# Nanobody recognition of a bacterial HAD family hydrolase

The target was a bacterial HAD family hydrolase.

Target sequence: MMEPQGLIFDCDGTLADSMPIHWRAWEQTCNRHGLKFTEERHYALGGTPSRLIFEILGKEQGVALDPLALSQEKEAAYLLMMPDVKPVEPVIAIAREHRGKLPMAIATGGQRGCIMQLLEHLDISDWFDALVTSEDVENPKPAPDTFLLAAEKIGVAPECCRAYEDTNLGMQAIRAAGMEAIDVRKIPGMLPTREEA

Starting nanobody, numbered sequentially along the chain: QVQLVETGGGLVQPGGSLRLSCTASGFTLSSYNVTWYRQAPGKQRELVAVILEGTGITNYTDSVRGRFTISRDNTKNMVYLQMNSLKPEDTAVYYCNVGLRTSWGQGTQVTVSS

Structure prediction before any mutation:
Amino acid sequence: MMEPQGLIFDCDGTLADSMPIHWRAWEQTCNRHGLKFTEERHYALGGTPSRLIFEILGKEQGVALDPLALSQEKEAAYLLMMPDVKPVEPVIAIAREHRGKLPMAIATGGQRGCIMQLLEHLDISDWFDALVTSEDVENPKPAPDTFLLAAEKIGVAPECCRAYEDTNLGMQAIRAAGMEAIDVRKIPGMLPTREEA
Amino acid sequence: QVQLVETGGGLVQPGGSLRLSCTASGFTLSSYNVTWYRQAPGKQRELVAVILEGTGITNYTDSVRGRFTISRDNTKNMVYLQMNSLKPEDTAVYYCNVGLRTSWGQGTQVTVSS
Repeated sequence: MMEPQGLIFDCDGTLADSMPIHWRAWEQTCNRHGLKFTEERHYALGGTPSRLIFEILGKEQGVALDPLALSQEKEAAYLLMMPDVKPVEPVIAIAREHRGKLPMAIATGGQRGCIMQLLEHLDISDWFDALVTSEDVENPKPAPDTFLLAAEKIGVAPECCRAYEDTNLGMQAIRAAGMEAIDVRKIPGMLPTREEA
Repeated sequence: QVQLVETGGGLVQPGGSLRLSCTASGFTLSSYNVTWYRQAPGKQRELVAVILEGTGITNYTDSVRGRFTISRDNTKNMVYLQMNSLKPEDTAVYYCNVGLRTSWGQGTQVTVSS
């Protein structure tokens, strides 16, 4: 791979250690509505829009539910807990090192409003030249759409981008976009937090 | 210039009520999740209530649930926090926020004291 001309970061689980907090919101919401959903499955479906996950759960468990309404309930619960989210310091360090040197973008499966508040909470809102969310594209991860649009918005050809992800679906999306793929779970000294001990 | 202005604070007895207002200039509040925070003297700012963009779904921290109500009036570009059954521990400066880099206002003081 040539040296990158642009950097593209996922947010949840990549820049922000938010997956445990999202799990608390999922657990709370699913328990309230009698839906079974495991922490293991939450991590396995990382990168999937919340509405689609509720569609899957309703279909599997034979429960009539409103996936959009439940997704919004879960996101409201997450937003109340979002101040507890910590940065993923090794990934933040990479972004900080390239700030002002390379164009940088975010490509996320999250919702724009929640991601904007998360970036403000982490004090990194002005580090990125573009923010692409699942709302901006037709096909979510593992489709390449969010990464391709992010590359377009920072003016860098996909093959000249290096992209960072923490999920299997996200890694598939980066590879489908034709970009150099960095799995942040494999960075030395870095492990995703799956469970609070 | 993006600005949020909080109003409606004051001195009130325990059990009383106040309605706080959040007014935005330079942007449309309905395009953002709007969050009320509060900060008591010597403490970190803590989240109180949130209203989501679009649908207006709301949520509250446990300490205010059932007592506080967040609402939105899009025609006036305003968000409100109705605070009922106020307690001395609700004493704080209250802020609204939309996650913009410079969106913090001056806040409005609420003091609950007999």

All structures and binding outcomes here were computed, not measured.

## CDR1 and CDR3

The first design changed T to Q at position 35, in CDR1. The starting nanobody, which served as the initial reference, had no reliable placement on the target, so its contacts were unknown. The variant scored below it and also lacked a dependable pose.

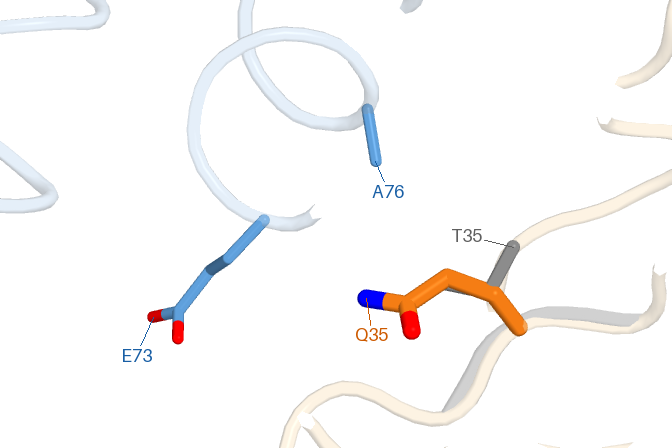
T to Q at position 35 near target E73 and A76, with the old binder overlaid on the new pose (old side chain gray, new orange, target blue). Dashes in these pictures mark polar contacts in a single prediction; the text goes by what most predictions agree on, which may be fewer bonds.

Y to V at position 32 was paired with L to V at position 100, in CDR3. Together they were predicted to be harmful. The placement remained too uncertain to suggest why.

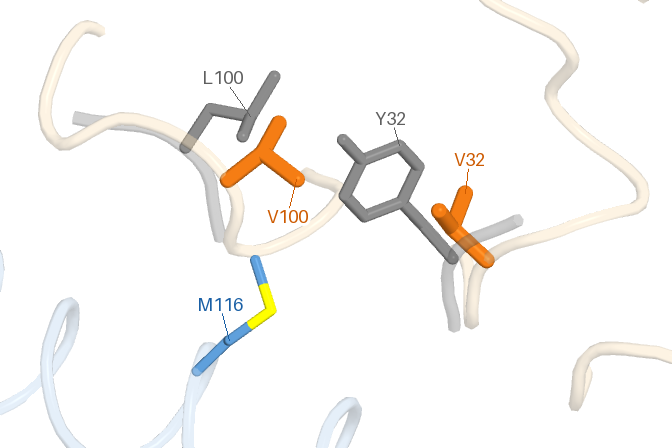
Y to V at position 32 and L to V at position 100, with target M116.

Another design changed N to H at position 97, in CDR3. It scored below the reference, again without trustworthy contacts to interpret.

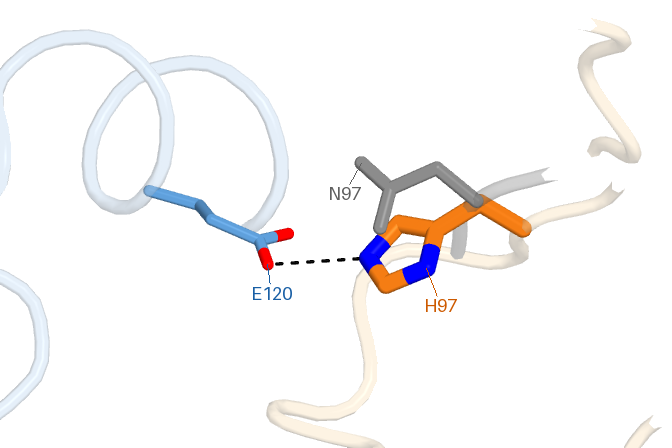
N to H at position 97, with target E120.

In CDR1, N to H at position 33 came with V to T at position 34. The modelled interaction got stronger, and this design became the reference. A defined pose emerged: H33 hydrogen-bonded to target E75 and Q111, lay against L79, G113 and C114, and made a backbone hydrogen bond to Q117. T34 had no persistent contact. Histidine's flat ring and polar nitrogens plausibly suited this mixed surface, although the two changes were not separated here.

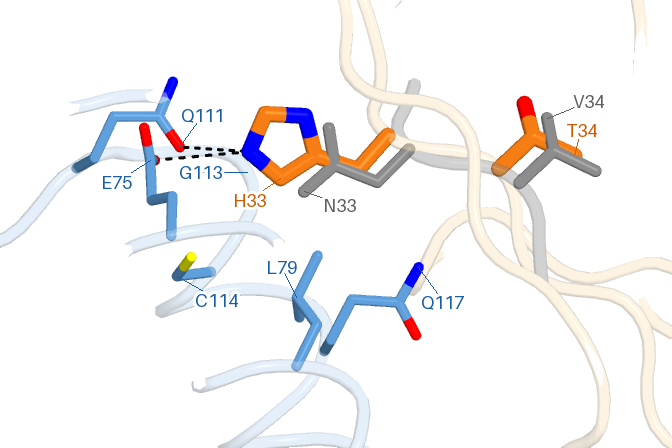
N to H at position 33 and V to T at position 34, with target E75, L79, Q111, G113, C114 and Q117.

## CDR2 and CDR3

G54 in CDR2 had no lasting contact with the target. Changing G to N at position 54 was predicted to be harmful. Asparagine found no partner either, so contacts did not explain the loss; the loop may have needed glycine's backbone freedom.

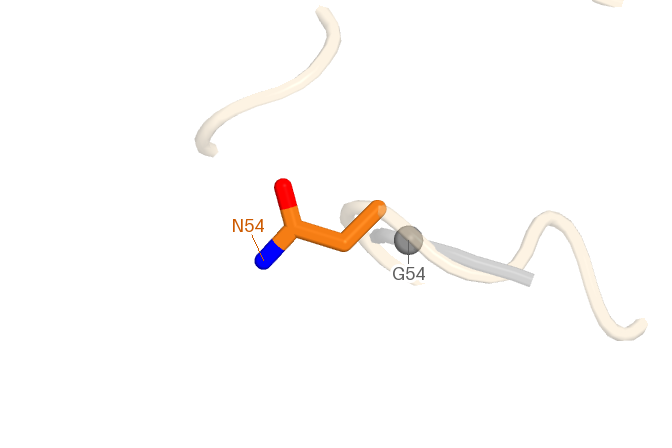
G to N at position 54, with no target residue near enough to draw.

R to K at position 101 replaced an arginine that only grazed target E120 and S125. The design scored above the reference and replaced it. K101 formed salt bridges with target D123 and D126 and a backbone hydrogen bond to E120. Both residues are positive, so lysine probably placed its charge better for this acidic loop.

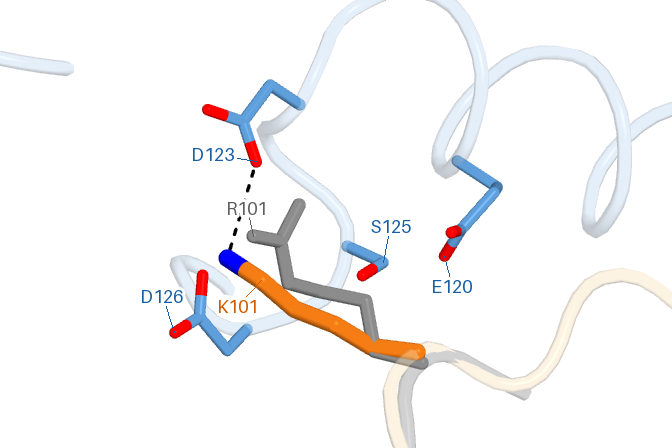
R to K at position 101, with target E120, D123, S125 and D126.

Next door, T to G at position 102 removed a side chain with no regular target partner. The modelled interaction got much stronger, and the change was kept. Glycine made no stable contact itself, but binder V50 now met target A76, and binder N97 gained a backbone hydrogen bond to target Q117. A more pliable CDR3 may have let the nanobody seat better.

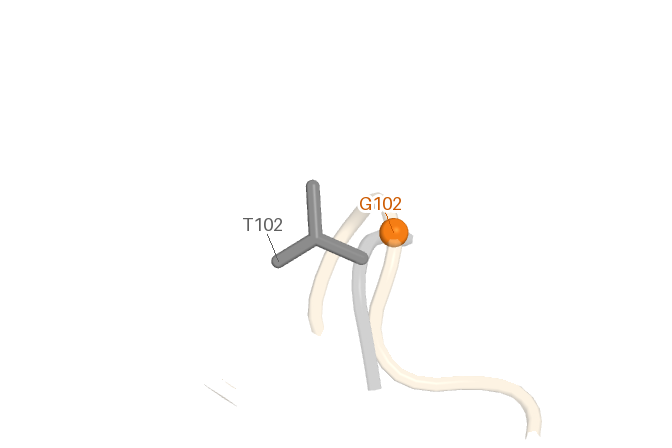
T to G at position 102, with no target residue near enough to draw.

## Facing the target's helices

T to V at position 34 restored the original residue where threonine had brushed target Q117. This was predicted to be harmless but no real gain, and the reference kept T34. Valine held no contact, while the salt bridge from binder K101 to target D123 reappeared. That indifference suggested H33 had driven the earlier paired improvement.

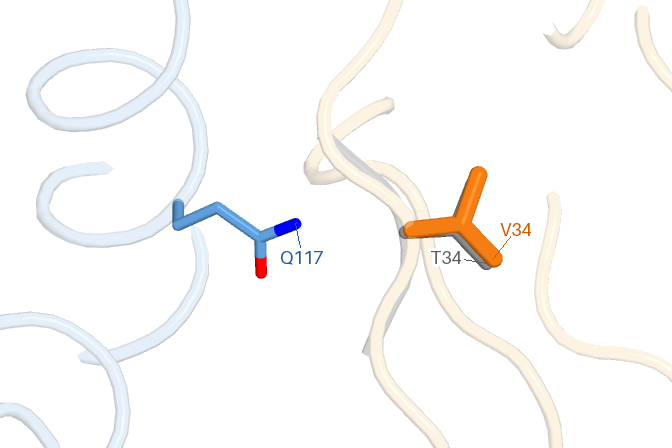
T to V at position 34, with target Q117.

T to D at position 35 was combined with V to L at position 50. T35 had lightly touched target Q117, while V50 rested on target A76, L79 and L80. The design scored far below the reference and lost its reliable pose. A carboxylate near a nonpolar patch or a longer side chain within it could have been responsible.

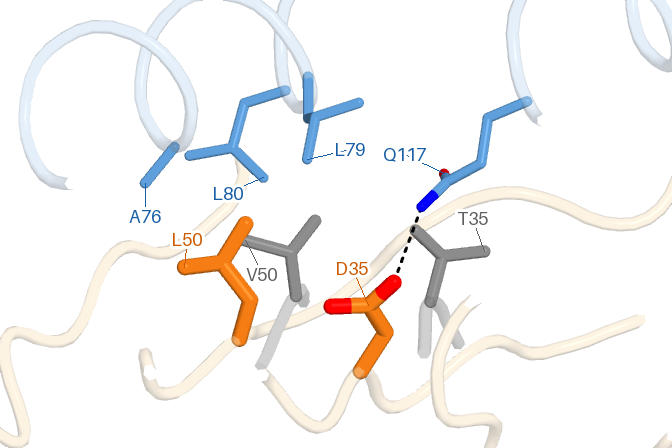
T to D at position 35 and V to L at position 50, with target A76, L79, L80 and Q117.

L to P at position 100 altered a residue lying against target M116. The result was expected to be a much weaker binder. Proline still met M116, but binder V50 lost target A76. Proline's constrained backbone may have reshaped CDR3 and shifted the nanobody.

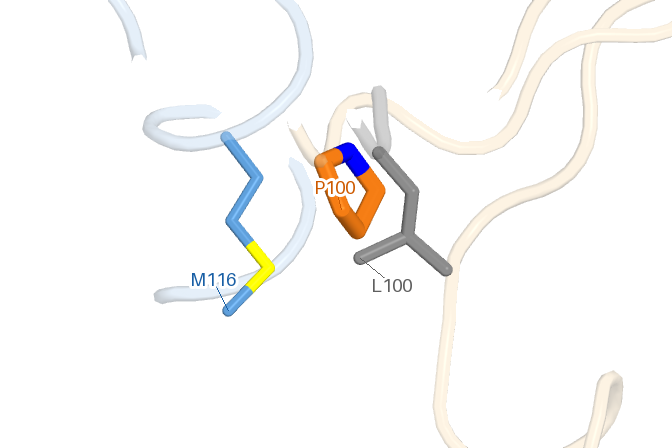
L to P at position 100, with target M116.

I to V at position 57 shortened a CDR2 side chain resting on target Q72. The change was predicted to be helpful and entered the reference. Valine kept that contact, and binder N97 lost its backbone hydrogen bond to target Q117, so the contacts left the gain unexplained.

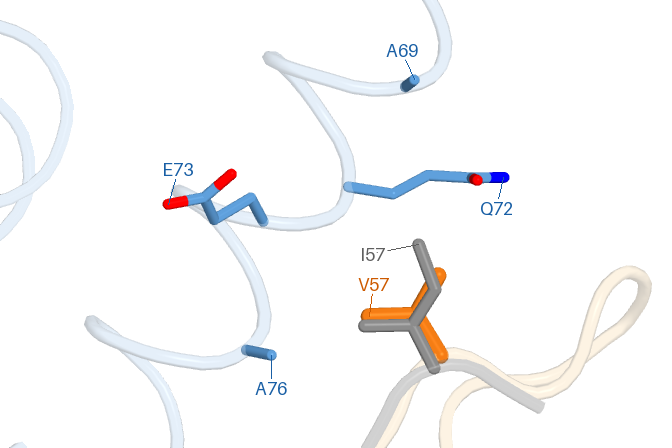
I to V at position 57, with target A69, Q72, E73 and A76.

H to Y at position 33 accompanied V to W at position 50. H33 had touched target L79, G113 and C114 and hydrogen-bonded to Q111 and Q117; V50 had covered target A76, L79 and L80. The modelled interaction got far weaker, and no dependable placement remained. Either larger ring might have crowded the interface.

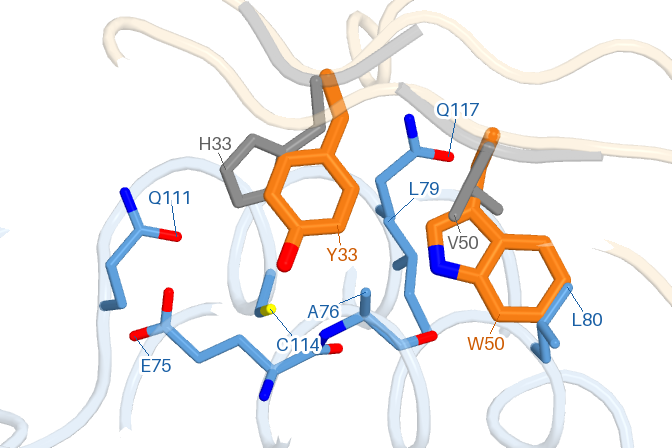
H to Y at position 33 and V to W at position 50, overlaid on the earlier pose, with target E75, A76, L79, L80, Q111, C114 and Q117.

## Around target M116 and L79

L to M at position 100 put a flexible, unbranched chain where leucine met target M116. The design scored level with the reference and was not adopted. Methionine only skimmed target M116 and E120, suggesting that close packing here mattered little.

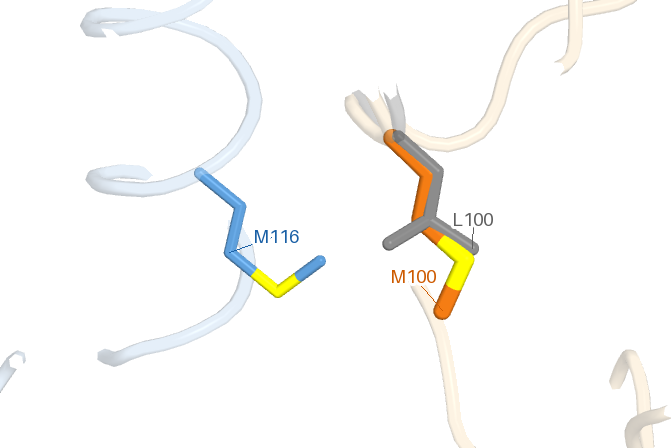
L to M at position 100, with target M116.

Y to V at position 32 was joined by T to V at position 35. The old residues lay against target M116 and L79, respectively. The pair was predicted to be harmless, and the reference stood. V32 scarcely reached M116, while V35, shaped much like threonine, retained L79. Binder N97 traded its hydrogen bonds with target Q117 and E120 for a backbone bond to Q117, and binder G99 lost its backbone bond to E120. This polar network apparently tolerated some rearrangement.

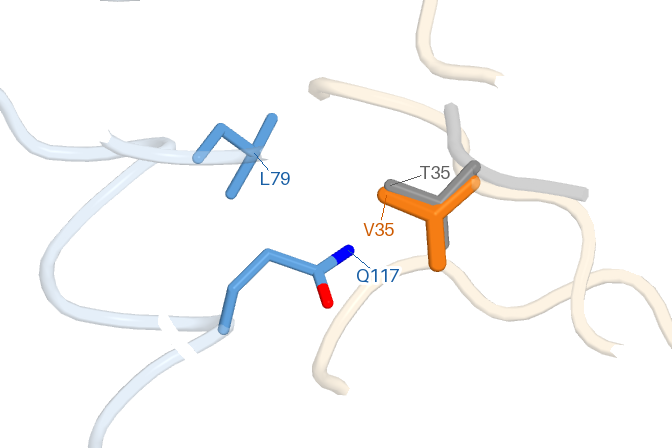
T to V at position 35, with target L79 and Q117.

V to P at position 50 came with E to Q at position 53. V50 sat on target A76, L79 and L80; E53 hydrogen-bonded to target Q111 but lay near the like-charged E135. The design scored below the reference. P50 lost A76, and Q53 lost the Q111 bond, only grazing target G113 and E135. Binder T35 also left target L79, and binder N97 again traded its hydrogen bonds for a backbone one. These losses probably outweighed any relief of charge repulsion.

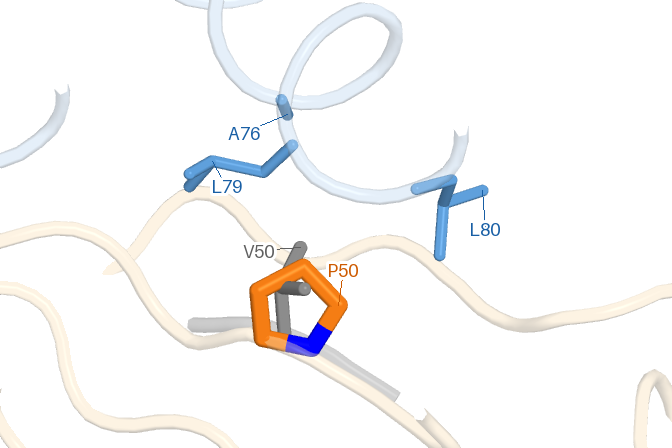
V to P at position 50, with target A76, L79 and L80.

V to W at position 50 was then made alone, over the same patch of target A76, L79 and L80. It was predicted to be very harmful, leaving no credible pose. Tryptophan thus sufficed to disrupt the model, probably through its bulk.

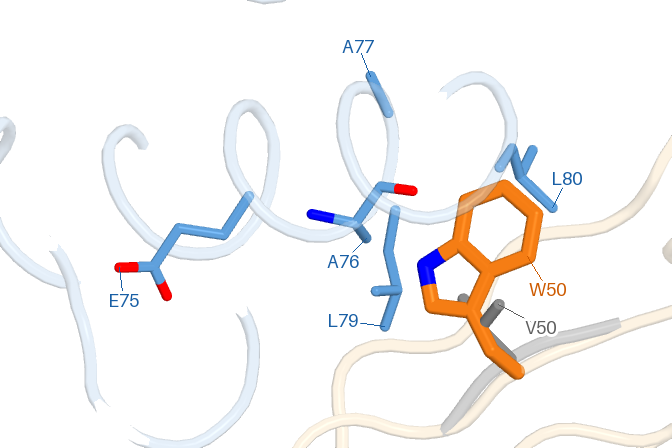
V to W at position 50, overlaid on the earlier pose, with target E75, A76, A77, L79 and L80.

V to F at position 50 was paired with N to L at position 59, whose asparagine shared target A76 and L80 with V50. This design was expected to be a far weaker binder and could not be placed reliably. Crowding by phenylalanine would fit the tryptophan result, but L59 may have contributed.

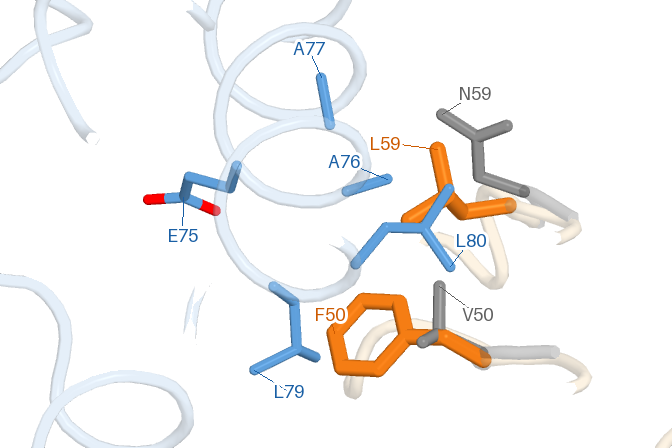
V to F at position 50 and N to L at position 59, overlaid on the earlier pose, with target E75, A76, A77, L79 and L80.

L to R at position 100 introduced a charge where leucine touched target M116. The modelled interaction was essentially unchanged, and leucine stayed. Arginine also lay against M116, presumably using the nonpolar stretch of its side chain.

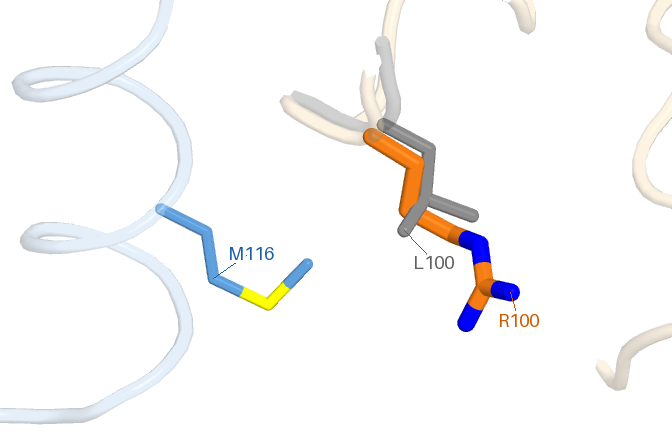
L to R at position 100, with target M116.

## The whole interface

The best design carried five new residues: H33, T34, V57, K101 and G102. It scored far above the start and had a confidently predicted interface.

Final sequence: QVQLVETGGGLVQPGGSLRLSCTASGFTLSSYHTTWYRQAPGKQRELVAVILEGTGVTNYTDSVRGRFTISRDNTKNMVYLQMNSLKPEDTAVYYCNVGLKGSWGQGTQVTVSS

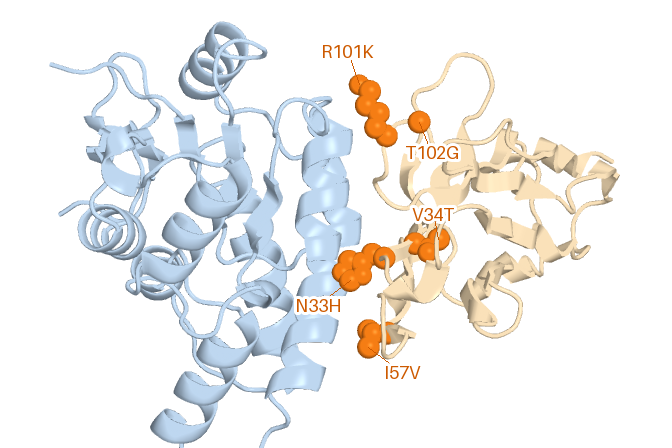
The final complex, with the target pale blue, the binder pale orange and side chains differing from the start as orange spheres.

The predictions favored a binder with histidine at position 33, offering packing and hydrogen bonds around target L79, Q111 and Q117; a compact valine at 50 against target A76, L79 and L80; and lysine at 101 facing target D123 and D126. They also preferred glycine at 102 and 54, perhaps for loop shape, and valine at 57 beside target Q72. In the final model, binder L47, L52, N59 and T61 extended the packing, while N97, G99 and W104 hydrogen-bonded to target E120.

Position 100 accepted leucine, methionine or arginine, but the predictions argued strongly against proline. They also argued against replacing V50, especially with anything larger: every such design scored lower, although only tryptophan was tested alone.